# Side-chain preferences of a minibinder against a Corynebacterium DUF2267 protein

A methionine stands out at this site on the DUF2267 domain-containing protein from Corynebacterium: every helix of the 65-residue starting minibinder touches it.

Target sequence: MSSLNDLLGTPREAVVADLTDLVNRTVDSQSGISGMALKGAVGAAKKMDADIVSKGLNRLLPELASSLDPQWQGFQASGESDFGAYLVAHKDEVVSAIMTVADNASEKINVPALVKAYKAIRGKAANFIEPALPELGAVIAKHMG

Starting binder: SDRELVEEYVRFFNEFKSIAEEDIKQGDPVGERIYFLLFMAGMIIYFGLEEFGLLDIYFKIVKEQ

Predicted complex (target, then binder):
């Protein structure tokens, strides 16, 4: 039986690359004035280091893998073949696990205005995370084995 | 310079944060989604800054705001 901790071994670089691509595609798909604002902020960050998104995801991968491992264990025990569909079917637990990672990370972010605004919309996190679950699950399963 | 690049990032982030805050107050679902994505990207970028060794400069600039 495998554990998502295995993502931190040999496949780590490839997992991070795929997650980086997912993040970049999500950012690039946003439209309108607010979407251009998001793209501008991410673009400015990439001027600091072209790999800044992948470095951040690499730093967060252990926490993400640990938080989602219960779902991977349940998936293996279920006998189902599509982990992305499994995550969607268990979306409440999955969103809660992801938001625990985000909440813990936010305690380290010493920008009160950002954290305050995050808390104002945190209750809607399921709406924003659910659409990404099929691809997130596909990325994880691709590298598990 | 590293400081100038971080200042540019913080300026972009702050300029767009106030737009998103108004969208949040009005319950605009598109604006709320984009602010959530900005926060999630900002979290990822924060830990990238940590790996790159720029957090001290980042905090200094943020506190000067």
């Amino acid at each position: 039986m495998s554990s998502l901790n295995d993502l931190l071994g040999t496949p780590r670089e490839a997992v991070v690359a795929d997650l980086t691509d997912l993040v970049n595609r999500t950012v690039d798909s946003q439209s309108g004035i607010s979407g251009m604002a998001l793209k501008g902020a991410v673009g400015a960050a990439k001027k600091m280091d072209a790999d800044i998104v992948s470095k951040g995801l690499n730093r967060l991968l252990p926490e993400l893998a640990s938080s989602l491992d219960p779902q991977w264990q349940g998936f293996q025990a279920s006998g189902e073949s599509d982990f992305g569909a499994y995550l969607v079917a268990h979306k409440d637990e999955v969103v809660s696990a992801i938001m625990t990672v985000a909440d813990n990370a936010s305690e380290k972010i010493n920008v009160p205005a950002l954290v305050k605004a995050y808390k104002a919309i945190r209750g809607k996190a399921a709406n924003f995370i659910e659409p990404a679950l099929p691809e997130l699950g596909a990325v994880i399963a691709k590298h598990m084995g | 310079s590293d400081r100038e690049l971080v200042e540019e990032y913080v300026r972009f982030f702050n300029e767009f944060k106030s737009i998103a805050e108004e969208d949040i107050k009005q319950g605009d679902p598109v604006g709320e989604r984009i602010y959530f994505l900005l926060f999630m990207a900002g979290m990822i970028i924060y830990f990238g800054l940590e790996e790159f060794g720029l957090l001290d400069i980042y905090f200094k600039i943020v506190k000067e705001q």

All structures and binding outcomes here are predictions, with no experimental measurements behind them. Each variant is built on the best design so far and compared with it, and mutated positions always belong to the binder.

## The alanine-rich helix

The first variant changes F to K at position 12, where the phenylalanine lies against target G40, A41 and A44. It is predicted to bind better than the start and is carried forward. Lysine still touches A41 and A44, so its flexible stem may cover this shallow surface while its charge stays solvated.

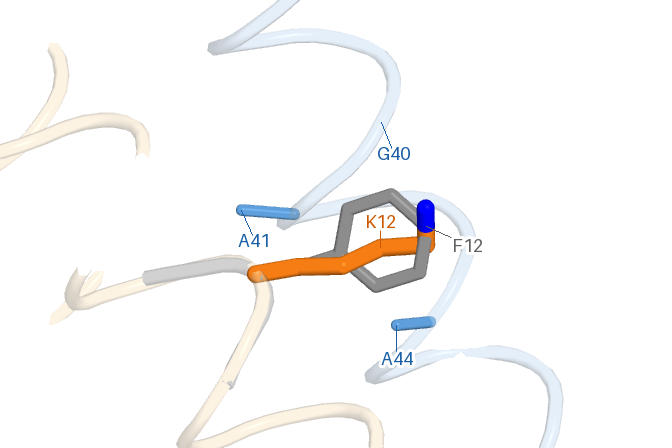
F to K at position 12, with the old side chain gray, the new one orange and target G40, A41 and A44 blue. Dashes in these pictures mark polar contacts in a single prediction; the text follows the consensus of the predictions, so the two can differ.

I to L at position 45 alters a helix 2 residue touching target A45 and I52. This is a predicted loss for binding, and isoleucine stays. Leucine adds target V42, but binder I34 and Y58 lose contacts, suggesting that the different branching disturbs the fit elsewhere.

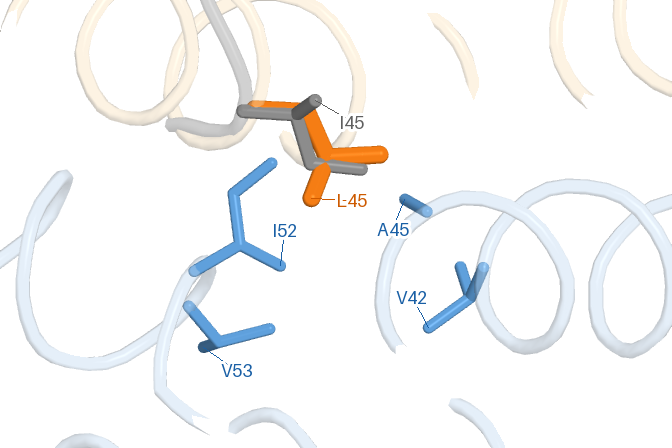
I to L at position 45, beside target V42, A45 and I52.

Y to F at position 9 removes the hydroxyl from a side chain spanning target A41, A44, A45 and M48. Predicted affinity goes down, and tyrosine is retained. Phenylalanine misses A41, so the hydroxyl may provide useful reach.

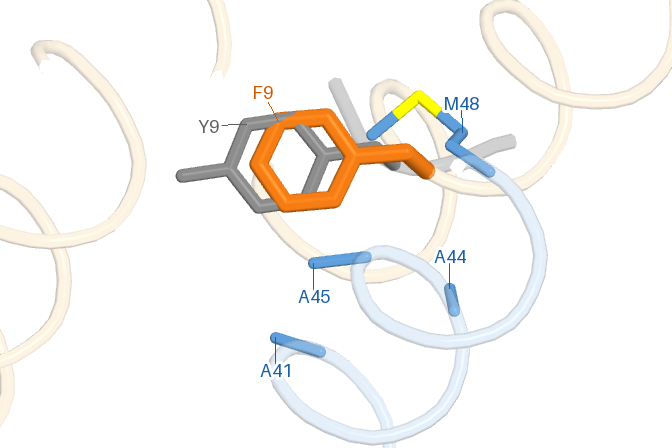
Y to F at position 9, with target A41, A44, A45 and M48.

## The hydrophobic surface around binder helix 2

F to M at position 39 replaces a ring resting on target L114 and Y118. The variant wins on predicted binding and becomes the best design so far. Methionine contacts target A117, Y118 and I121, while binder M43 gains target S106 and L114. A flexible chain may let both residues settle better, despite some contacts lost elsewhere.

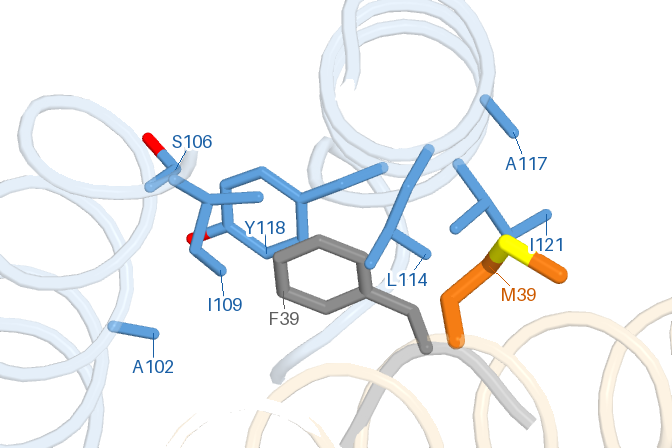
F to M at position 39, among target L114, A117, Y118 and I121.

The next variant combines L to I at position 37 with Y to A at position 46. The leucine touches target T26, Q30 and L38; the tyrosine touches target I109 and V111 and hydrogen-bonds to the N110 backbone. The pair is a computed setback and is dropped. Isoleucine keeps the same partners, whereas alanine retains only I109. Losing the tyrosine is a plausible cause, although neither mutation is isolated.

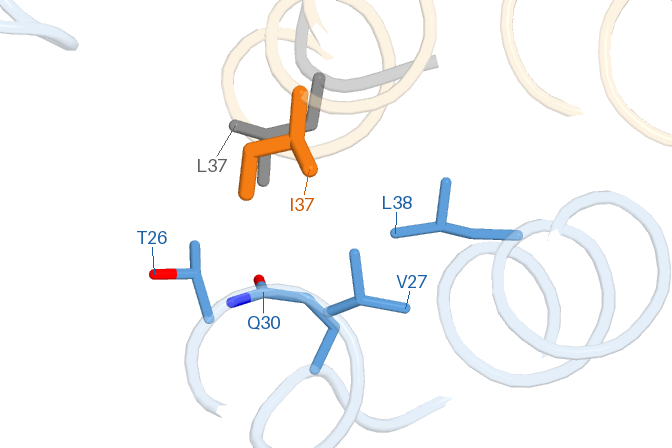
L to I at position 37, near target T26, Q30 and L38.

F to M at position 36 exchanges a ring set among target I121, A125, F128 and I129. Modelled affinity falls, so phenylalanine remains. Methionine no longer reaches I129 and probably fills this hydrophobic recess less completely.

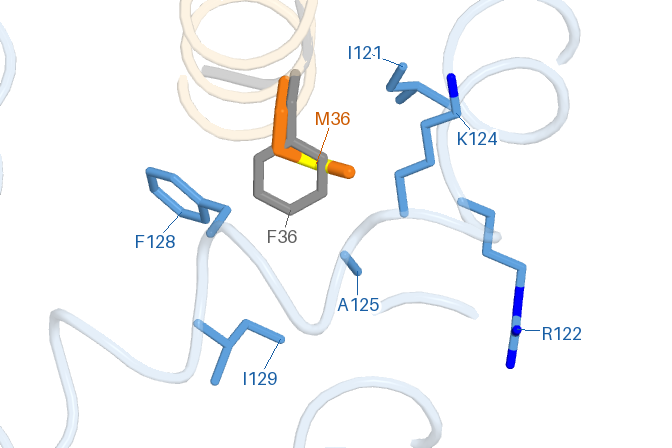
F to M at position 36, with target I121, A125, F128 and I129.

M to I at position 43 affects a side chain contacting target A102, S106, I109, L114 and Y118. Against the best design so far, it loses heavily on predicted binding and is discarded. Isoleucine keeps only I109 and Y118, and binder Y46 loses its hydrogen bond. A shorter, β-branched chain apparently cannot extend where methionine does.

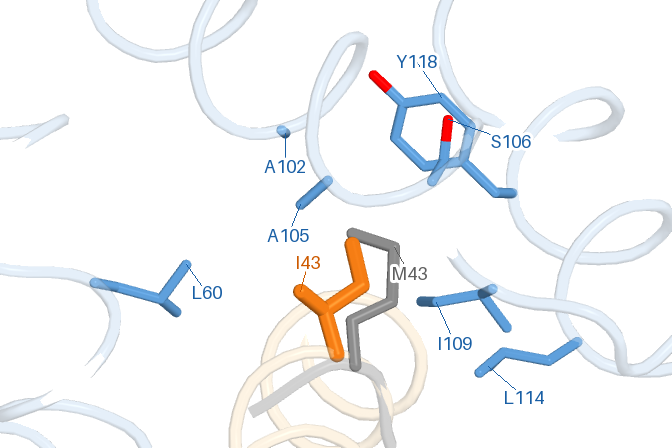
M to I at position 43, among target A102, S106, I109, L114 and Y118.

I to W at position 44 enlarges a residue seated against target V53, G56 and L57. The result is a large predicted loss for binding, and isoleucine stays. The variant cannot be placed reliably on the target, so its contacts are unknown; the indole may simply be too bulky.

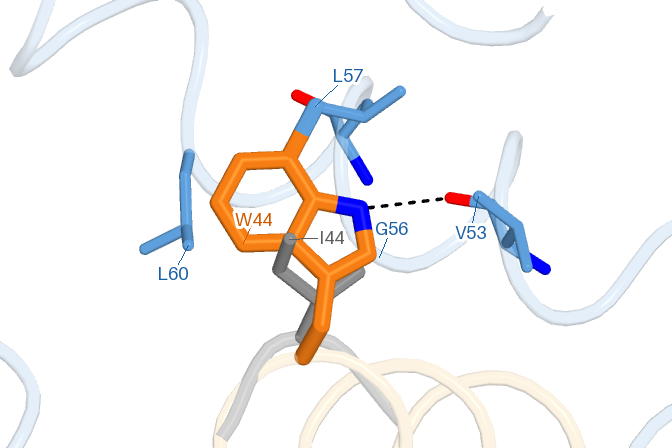
I to W at position 44, with target V53, G56, L57 and L60.

## The D49 loop and its surroundings

F to S at position 52 replaces a ring lying against target D49. Predicted affinity rises sharply, and the mutation is carried forward. Serine keeps the contact and adds a hydrogen bond to D49. A small hydroxyl donor probably suits this acidic residue much better than a nonpolar ring does.

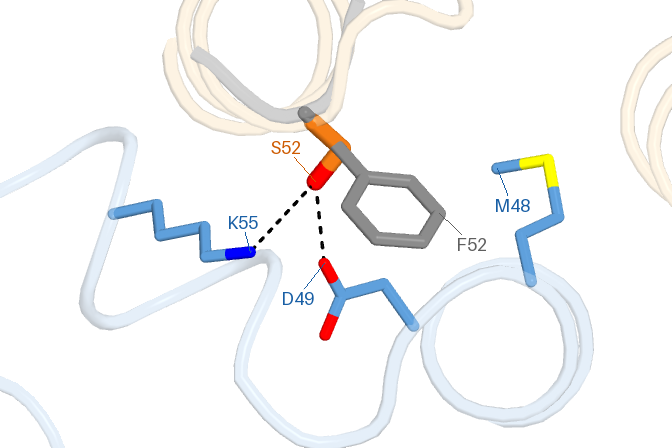
F to S at position 52, beside target M48, D49 and K55.

I to L at position 45 recurs in this background, with isoleucine still touching target A45 and I52. It again loses on predicted binding and is set aside. Leucine keeps both partners, while binder M43 loses target L114. The repeated result suggests a preference for isoleucine's shape.

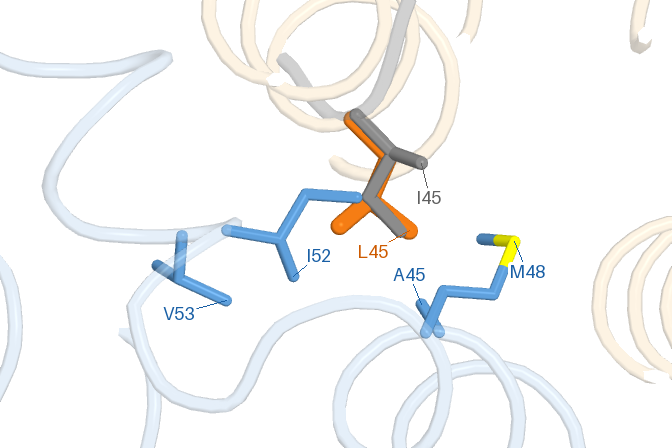
I to L at position 45, with target A45, M48 and I52.

Y to H at position 46 is paired with L to T at position 49. The tyrosine engages target I109, N110 and V111, and the leucine covers target M48 and I52. Together the mutations weaken modelled binding, and neither is kept. Histidine retains only I109, without the backbone hydrogen bond, and threonine merely grazes M48 and I52. Either smaller, more polar residue could be responsible.

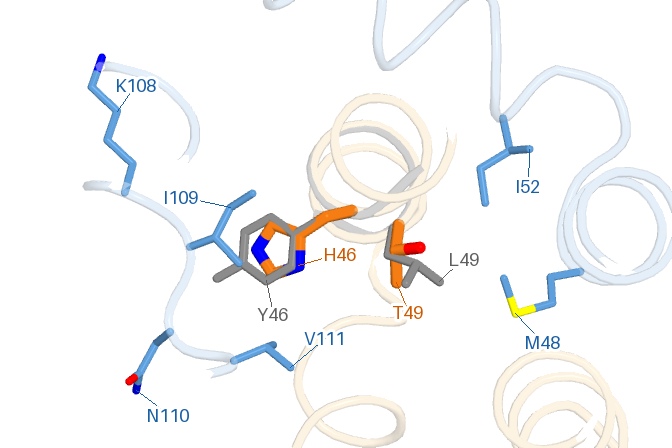
Y to H at position 46 and L to T at position 49, with target M48, I52, I109, N110 and V111.

E to D at position 51 shortens an acidic side chain next to target K55. Predicted affinity stays about the same, and glutamate remains. Aspartate keeps K55, and both it and binder E50 form salt bridges with target R59. The cost of desolvating these charges may offset their attraction.

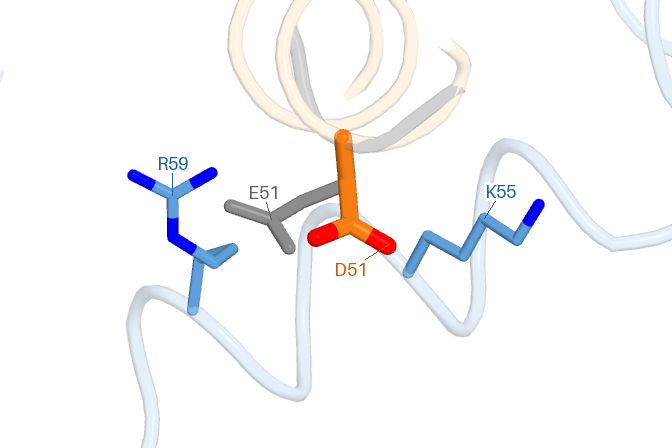
E to D at position 51, near target K55 and R59.

## The flanks of the interface

Y to I at position 9 removes a ring that now touches target A44, A45 and M48. The variant is predicted to bind far worse than the best design so far and is rejected. Isoleucine has the same partners, so those contacts do not explain the drop, although binder F16 loses target G40 and A41. Given the phenylalanine result, both ring and hydroxyl probably matter.

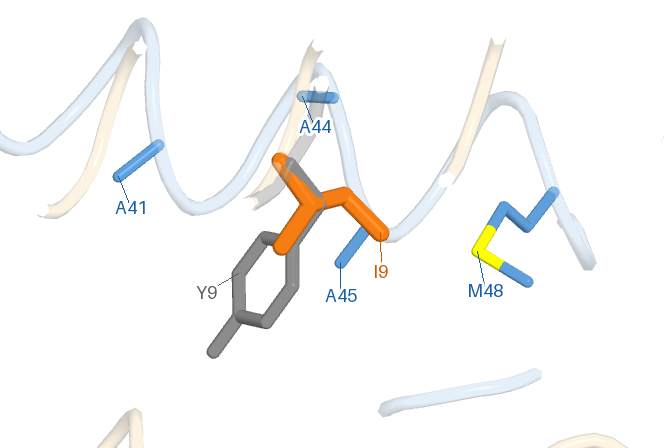
Y to I at position 9, with target A41, A44, A45 and M48.

F to A at position 16 accompanies F to L at position 59. The first ring contacts target A37, G40 and A41, and the second target N110 and V111. The pair is a predicted gain for binding, and both are carried forward. Alanine keeps A37 and leucine keeps N110, while binder Y9 and K12 regain contacts on the alanine-rich helix. Less bulk may let binder helix 1 sit closer, but neither mutation can be credited alone.

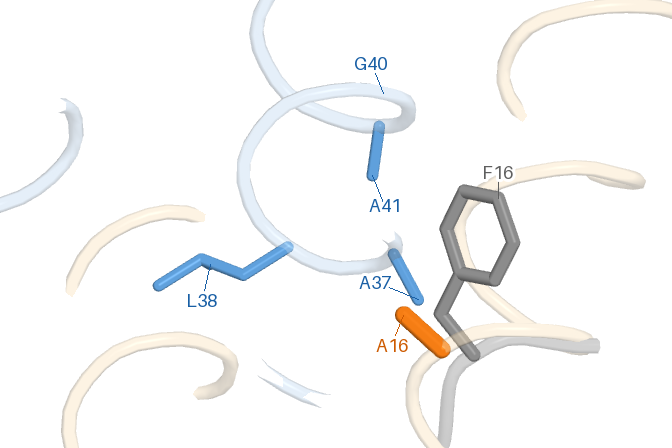
F to A at position 16, beside target A37, G40 and A41.

L to I at position 49 moves the branch point of a residue touching target M48 and I52. Computed affinity is essentially unchanged, and leucine stays. Isoleucine contacts only M48, suggesting some tolerance for hydrophobic shape here.

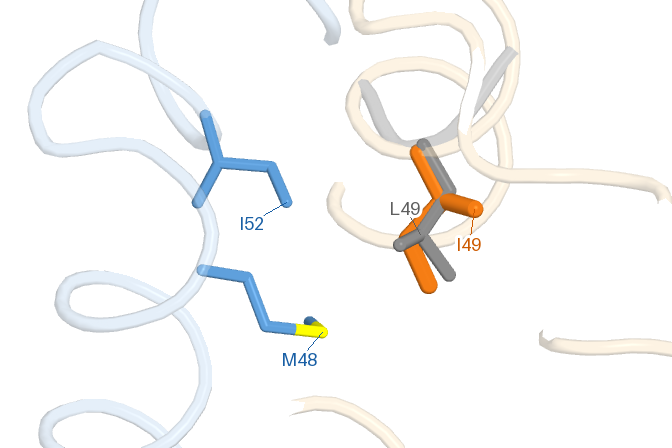
L to I at position 49, with target M48 and I52.

K to F at position 12 is combined with E to W at position 32. The lysine touches target A41 and A44; the glutamate touches target I121 and F128 and forms a salt bridge with K124. The variant roughly ties on predicted binding and is not adopted. Phenylalanine adds target G40, and tryptophan keeps the glutamate's neighbours without the salt bridge. Since lysine is favored in the earlier comparison, opposing effects may cancel, but the pair leaves this unresolved.

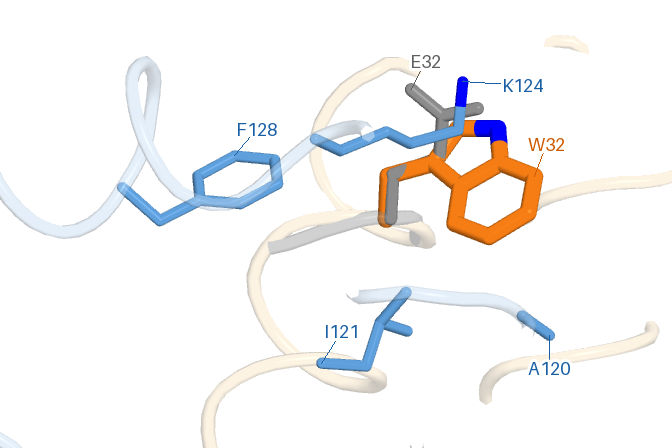
E to W at position 32, near target I121, K124 and F128.

## The interface as a whole

The best design overall carries F to K at position 12, F to A at 16, F to M at 39, F to S at 52 and F to L at 59. It is predicted to bind far better than the start, and its interface is modelled with confidence.

Final binder: SDRELVEEYVRKFNEAKSIAEEDIKQGDPVGERIYFLLMMAGMIIYFGLEESGLLDIYLKIVKEQ

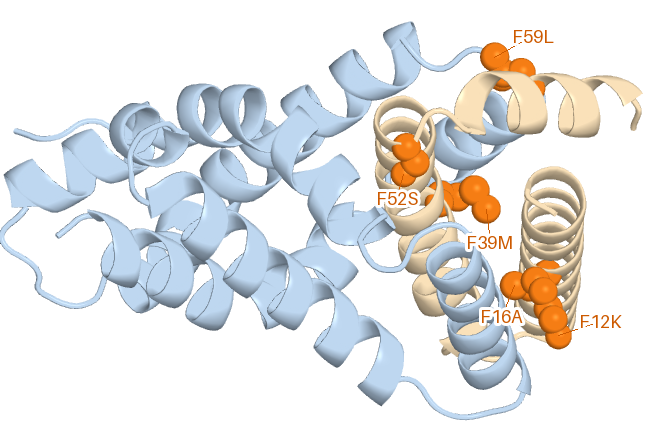
The final complex, with the target pale blue, the binder pale orange and side chains that differ from the start as orange spheres.

The predictions favor a closely fitted hydrophobic face on binder helix 2: phenylalanine at 36, flexible methionines at 39 and 43, and isoleucines at 44 and 45. They also favor tyrosine at 9 beside target M48 and, on evidence from paired mutations only, tyrosine at 46 against the loop around target N110.

Around that core, the preferred residues are a small hydrogen-bond donor at 52 facing target D49, lysine at 12, and alanine at 16 together with leucine at 59. Extra salt bridges to target R59 bring no evident predicted benefit. The mutations most clearly to avoid are tryptophan at 44 and isoleucine at 9 or 43: all are hydrophobic, but this site appears to require matching length and shape as well.